Designing a minibinder against a transcriptional repressor from Eubacteriales

Target sequence: MEKKVRYSRQRELIRQTVRSHPSHPTADEVFAMVREVCPNISLATVYRNLNFLAEEGSIRKIPTENGPDRFDGQEPEHYHLICTQCGRVIDIGAEVFREIAEEIFEENGFVMSSQRLIIYGICEDCNQKQKKEGEKK

Starting binder: QKLDLDDFEVEGAFKNSKGDYALIIYNDDYVYPVVGRVENGEVVLGARKIIPIDEDVDAEIDALLAAFFTPEDLLAVSNEGIEALKAALLKAQ

A model of the two together, with the target as the first chain:
Amino acid sequence: MEKKVRYSRQRELIRQTVRSHPSHPTADEVFAMVREVCPNISLATVYRNLNFLAEEGSIRKIPTENGPDRFDGQEPEHYHLICTQCGRVIDIGAEVFREIAEEIFEENGFVMSSQRLIIYGICEDCNQKQKKEGEKK
Amino acid sequence: QKLDLDDFEVEGAFKNSKGDYALIIYNDDYVYPVVGRVENGEVVLGARKIIPIDEDVDAEIDALLAAFFTPEDLLAVSNEGIEALKAALLKAQ
């Protein structure tokens, strides 16, 4: 803990809201969720604190090609698959981290403590659409 | 009143579509939102307020910024004006 950040009740509520919602909410979705608990919170407060939390690393801002940025509060070993056709973000869980960590240890004797991984590809729905269009092949 | 700006950390930095800058700095005792505008190639200090740390700091910051910044201006960080605003604050002391 090399840097001390001032306490803000609204900021902490925003942080917990992002961390408890694995749907990767947009800033407006976070605002809607936070208003259920804190009806007097302003949109500006939510937006400003999301930026602060993302800059300090407490949450992650996920850019999208065709829409607003999304926010992720999950632990570092939580992976994101991003569909390049529809923009869907899919979480894959800790089992993938464990498999990678085990292989690295077995091959190198290296003990992995964390990783960050973003994988781009084509989701199941978009892949099925491609297969239907390409059935004549 | 004279402040030791070396005692402050940056909490936020923004730019609006008119080229105004906002800088929010803080230490253990205060939060200090500052707005500045570029006039003739120089940064001119505007609205600013030293706020003692308490549970309503966010409302005070928002009230100061509302005249100059939309919520959407606050979604994107802009570090462009940080050095200029810090220099202007030092000069004004």

Effects on binding are read from computed models of the complex, so neither structures nor outcomes are measured.

The first mutant changes binder Leu74 to Lys, in the second helix, and ranks lower than the start. Leucine rests against target Ala44 and makes a backbone hydrogen bond to target Asn51, whereas lysine finds no lasting partner. Binder Asp58 and Pro71 also lose contacts, suggesting that a nonpolar side chain here helps seat the surrounding interface. The start remains the working design.

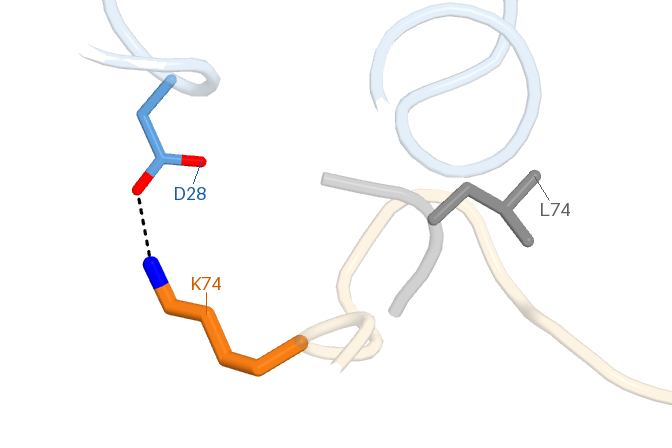
Leu74 to Lys near target Asp28, with the old binder laid onto the new pose, the old side chain gray, the new one orange and target residues blue. Here and below, any dashes link polar atoms that lie close in one sampled model; the discussion ignores those that don't recur across predictions.

Changing binder Ala76 to Lys is predicted to be neutral. Either side chain at this loop position only grazes target Asn51. A new contact between binder Leu75 and target Ala27 brings no evident advantage, and alanine stays.

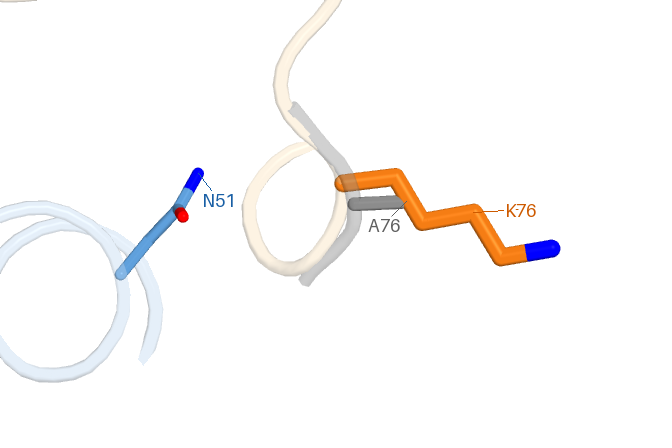
Ala76 to Lys beside target Asn51.

The next mutant combines binder Asp62 to Lys with Leu75 to Val, for a large predicted loss. Asp62, in the first helix, hydrogen bonds to target Ser42 and Thr45 and forms a salt bridge with target Arg48. Leu75, in the second helix, lies against target Tyr47. The mutant cannot be placed reliably on the target. Repulsion between lysine and Arg48 is plausible, but the shorter valine may also contribute.

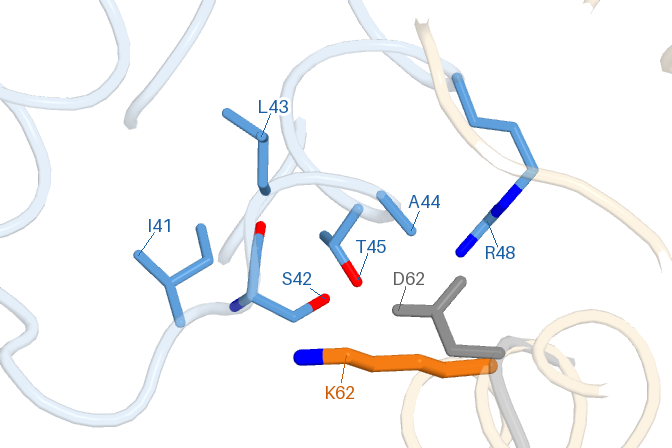
Asp62 to Lys, laid onto the earlier pose, near target Ser42, Thr45 and Arg48.

Pairing binder Asp62 to Tyr with Leu75 to Val ranks far lower. Again no dependable binding arrangement emerges. Tyrosine is bulky and cannot replace the salt bridge, but since both mutants at position 62 carry Val75, the cost of losing aspartate is not isolated.

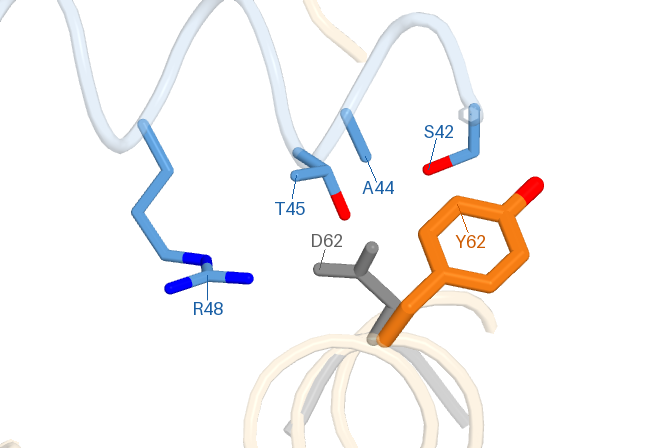
Asp62 to Tyr, laid onto the earlier pose, near target Ser42, Thr45 and Arg48.

Binder Ala13 to Arg with Phe14 to Tyr, both in the first strand, is predicted to be beneficial. Alanine has no stable contact, while the long, positive arginine reaches target Glu55 to form a salt bridge. Either ring at position 14 rests against target Arg48. The new charge pair is the likelier explanation, although the edits are not tested separately. Both enter the working design.

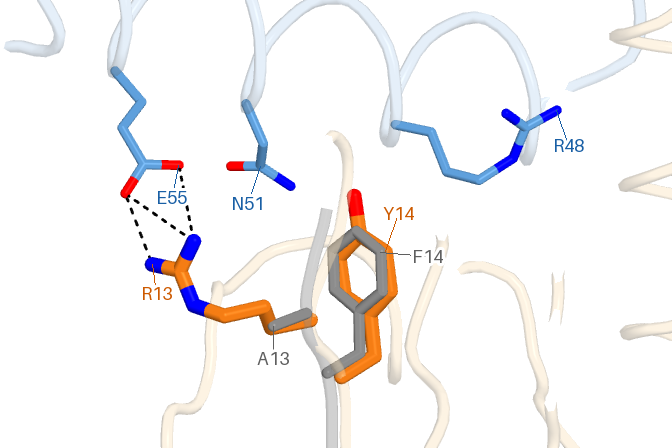
Ala13 to Arg and Phe14 to Tyr with target Arg48, Asn51 and Glu55.

Changing binder Glu11 to Trp and Leu75 to Phe gives a large predicted loss. Glu11, in the first strand, forms salt bridges with target Arg6 and Arg11, which neutral tryptophan cannot make, and phenylalanine adds bulk where leucine meets target Tyr47. The modelled complex is too uncertain to show what either new residue does.

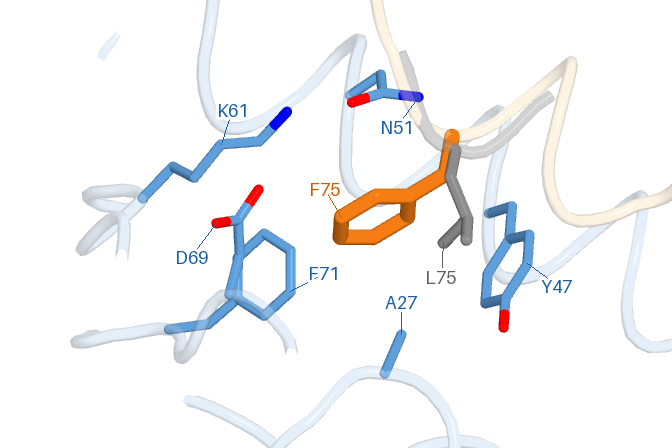
Leu75 to Phe with target Ala27, Tyr47, Asp69 and Phe71.

The mutant with binder Ile61 to Gln and Glu72 to Asp ranks far lower. Position 61, in the first helix, still lies against target Arg48, and position 72, in the second, still only brushes target Tyr47. Nearby, binder Val57 and Asp58 lose their hold on target Arg6. Polar glutamine may unsettle the first helix, but the contacts do not clearly explain so large a drop or say which edit causes it.

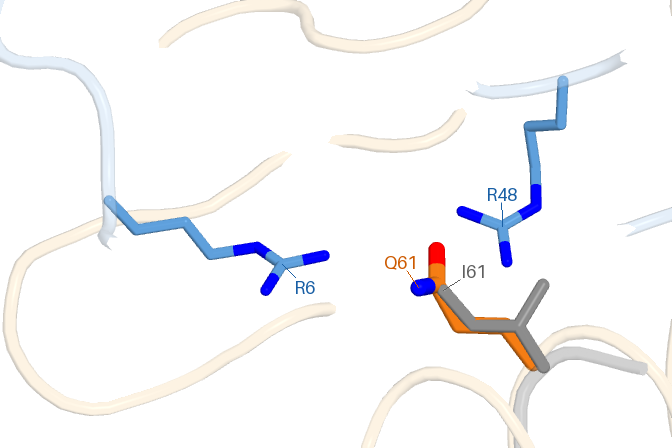
Ile61 to Gln with target Arg6 and Arg48.

Binder Leu75 to Trp is predicted to be deleterious. The large ring keeps the contact with target Tyr47 and extends to target Pro68. Touching more of the target need not mean fitting it better, and this site may prefer a smaller side chain.

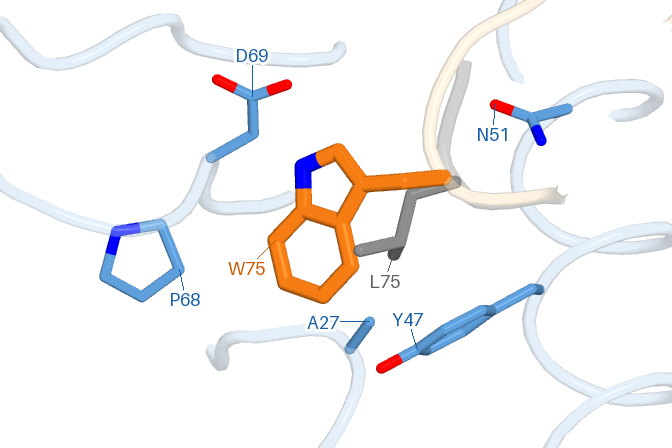
Leu75 to Trp with target Ala27, Tyr47 and Pro68.

Combining binder Glu11 to Trp with Val57 to Ile brings a large predicted loss. Tryptophan keeps glutamate's contact with target Phe52 but gives up the salt bridges to target Arg6 and Arg11. In the binder's first helix, position 57 and Asp58 also part from Arg6. Leaving these arginines without their acidic partners probably matters, though isoleucine may share the blame.

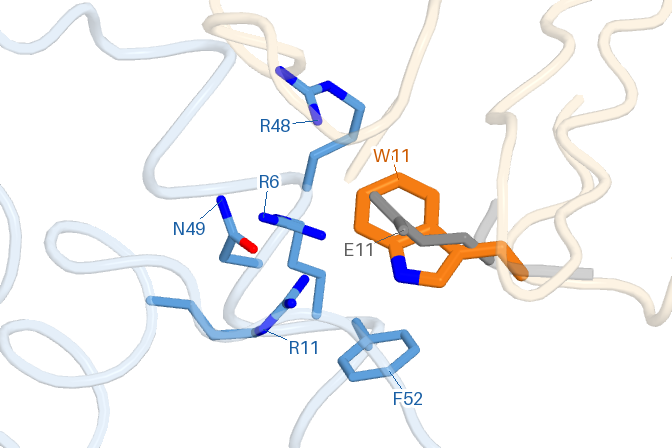
Glu11 to Trp with target Arg6, Arg11 and Phe52.

With binder Tyr26 to Trp and Pro71 to Tyr, the mutant ranks lower. Tryptophan, in the second strand, still covers target Val5 and Arg6 but lacks tyrosine's hydrogen bond to the backbone of target Lys4. Tyr71, in the second helix, adds target Ala44 to proline's contacts with target Leu43 and Tyr47. Binder Val57 and Asp58 disengage from Arg6, and either enlargement could be responsible.

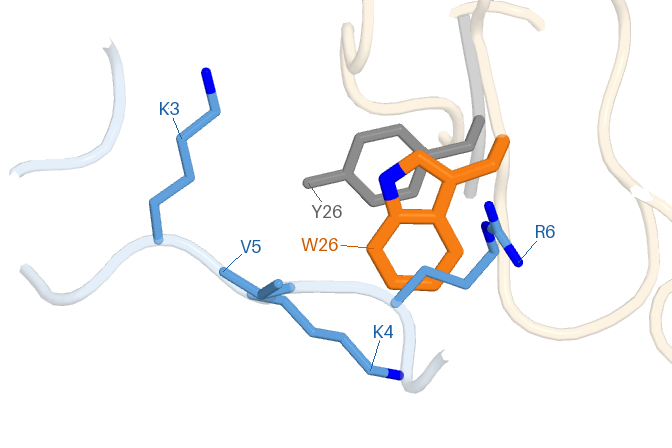
Tyr26 to Trp beside target Lys4, Val5 and Arg6.

On its own, binder Leu75 to Phe is a predicted loss. The ring touches target Asp69 and Phe71 as well as Tyr47, while binder Asp58 loses its salt bridge to target Arg6. As with tryptophan, extra bulk may disturb the fit. The drop is milder than when Glu11 to Trp accompanies this edit, which supports a role for the glutamate.

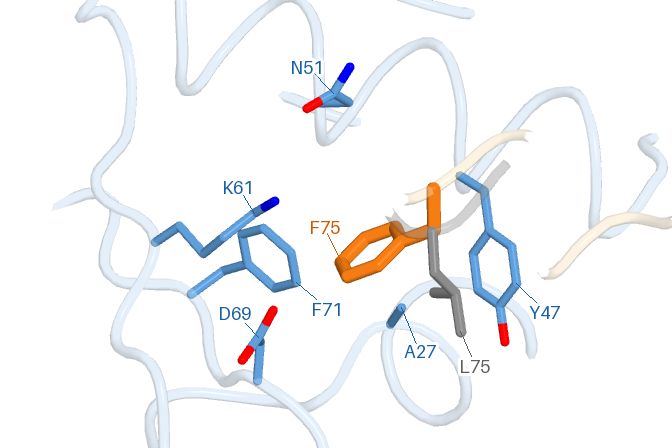
Leu75 to Phe among target Tyr47, Asp69 and Phe71.

Changing binder Tyr26 to Phe is predicted to be deleterious. This edit removes only a hydroxyl group. The ring lies along target Lys4, Val5 and Arg6, but the hydrogen bond to the Lys4 backbone disappears. Although some contacts shift elsewhere, the simplest reading is that this bond, also missing with tryptophan, helps hold the target's loop.

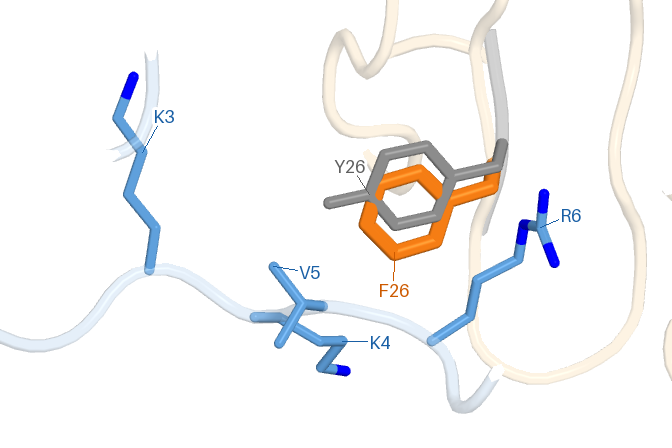
Tyr26 to Phe beside target Lys4, Val5 and Arg6.

Binder Glu9 to Asp, in the first strand, ranks about level with the working design. The shorter acid nearly withdraws from target Lys3, so that contact seems to matter little. Glutamate is retained.

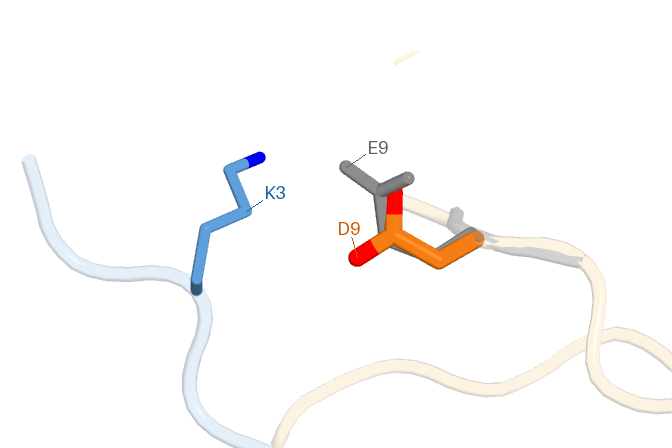
Glu9 to Asp near target Lys3.

The loop edit of binder Ile53 to Tyr is predicted to be neutral. Both side chains lean against target Arg6, suggesting room here for either a branched chain or a ring. The working design keeps isoleucine.

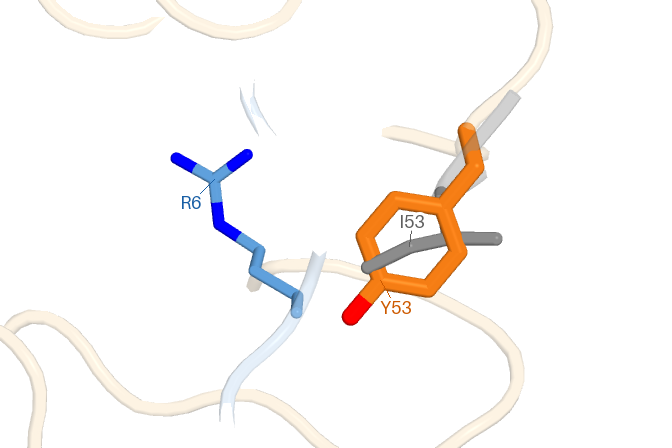
Ile53 to Tyr beside target Arg6.

The mutant carrying binder Pro71 to Glu ranks lower. Both residues contact target Leu43 and Tyr47, so the contacts alone do not explain it. A charge may be unwelcome on this largely nonpolar patch, or proline's rigidity may help shape the helix.

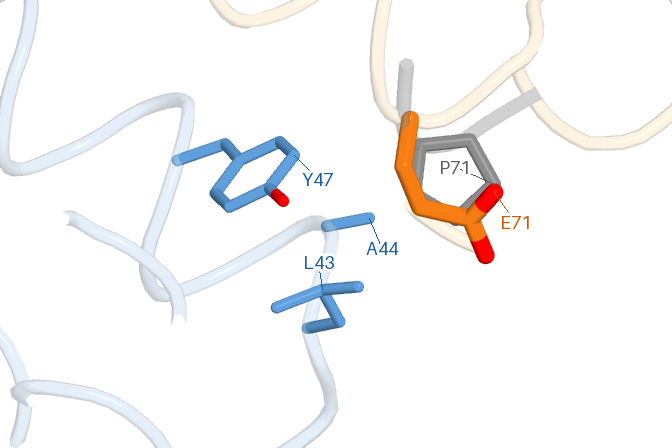
Pro71 to Glu with target Leu43, Ala44 and Tyr47.

Changing binder Val77 to Ser, in the loop after the second helix, gives a predicted gain. Valine merely rests against target Asn51, whereas serine hydrogen bonds to target Asn51 and Glu55. A small hydroxyl side chain appears better suited to these polar neighbours. Binder Leu74 loses its backbone hydrogen bond to Asn51, but binder Asp62, Pro71 and Leu75 gain packing against target Thr45, Ala44 and Ala27, respectively. Ser77 joins the working design.

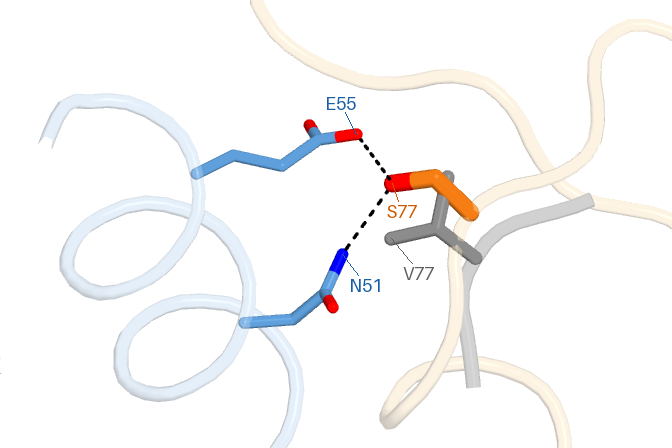
Val77 to Ser with target Asn51 and Glu55.

Binder Arg13 to Thr with Val57 to Pro is predicted to be deleterious. Threonine forfeits the salt bridge to target Glu55, and proline scarcely reaches target Arg6, which valine contacts. A new salt bridge from binder Glu11 to target Arg48 does not compensate. This fits a useful role for Arg13 without isolating it.

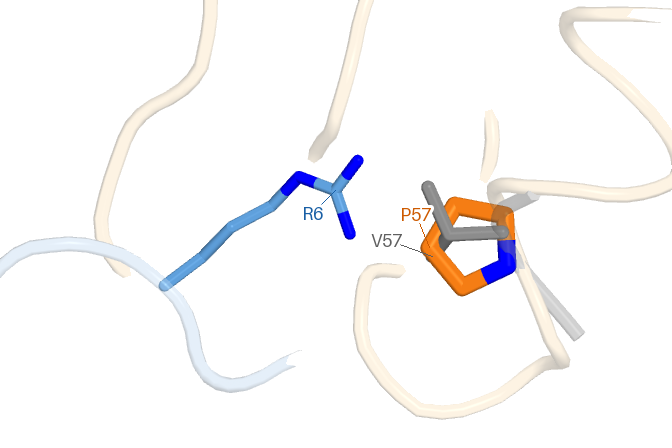
Val57 to Pro near target Arg6.

Together, binder Tyr14 to Gln and Pro71 to Val rank lower. Glutamine gives up the ring's contact with target Arg48 and only skims target Asn51. Valine keeps proline's partners, but binder Asp62 loses its hydrogen bond to target Ser42. Lost aromatic packing, a shifted helix or both could account for the result.

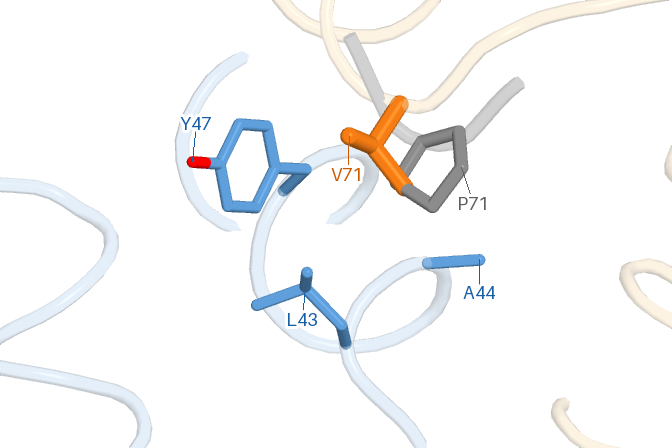
Pro71 to Val with target Leu43, Ala44 and Tyr47.

The best design overall carries Ala13 to Arg, Phe14 to Tyr and Val77 to Ser. It ranks far higher than the start, and its interface is predicted with confidence.

Final binder: QKLDLDDFEVEGRYKNSKGDYALIIYNDDYVYPVVGRVENGEVVLGARKIIPIDEDVDAEIDALLAAFFTPEDLLASSNEGIEALKAALLKAQ

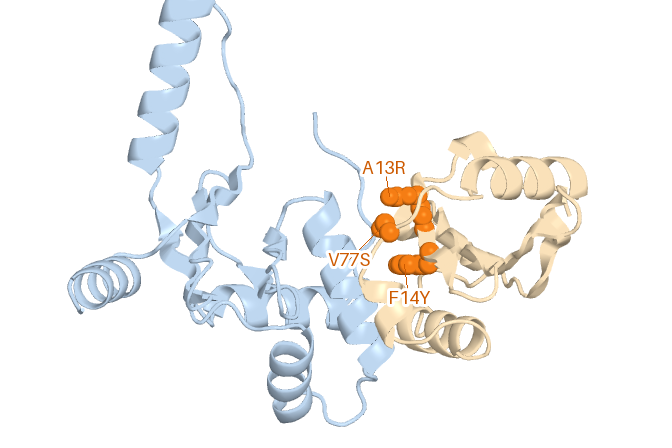
The final complex, with the target pale blue, the binder pale orange and side chains that differ from the start as orange spheres.

Against this target, the predictions favor acidic binder residues facing its arginines: Glu11 for target Arg6 and Arg11, and Asp58 and Asp62 for target Arg48 and nearby polar side chains. They also favor well-placed polar partners, namely the Tyr26 hydroxyl for the backbone of target Lys4, Ser77 for target Asn51 and Glu55, and probably Arg13 for that same glutamate.

For packing, the favored binder keeps a ring at position 14 and modest nonpolar side chains: Val57 against target Arg6, Ile61 against target Arg48, and Pro71, Leu74 and Leu75 over target Leu43, Ala44 and Tyr47. Binder positions 9, 53 and 76 tolerate the edits tried. The predictions argue against removing the acid at 11 or the hydroxyl at 26, placing a charge at 71 or 74, enlarging 75 to an aromatic ring and, on the evidence of paired edits only, replacing Asp62 or making position 61 polar.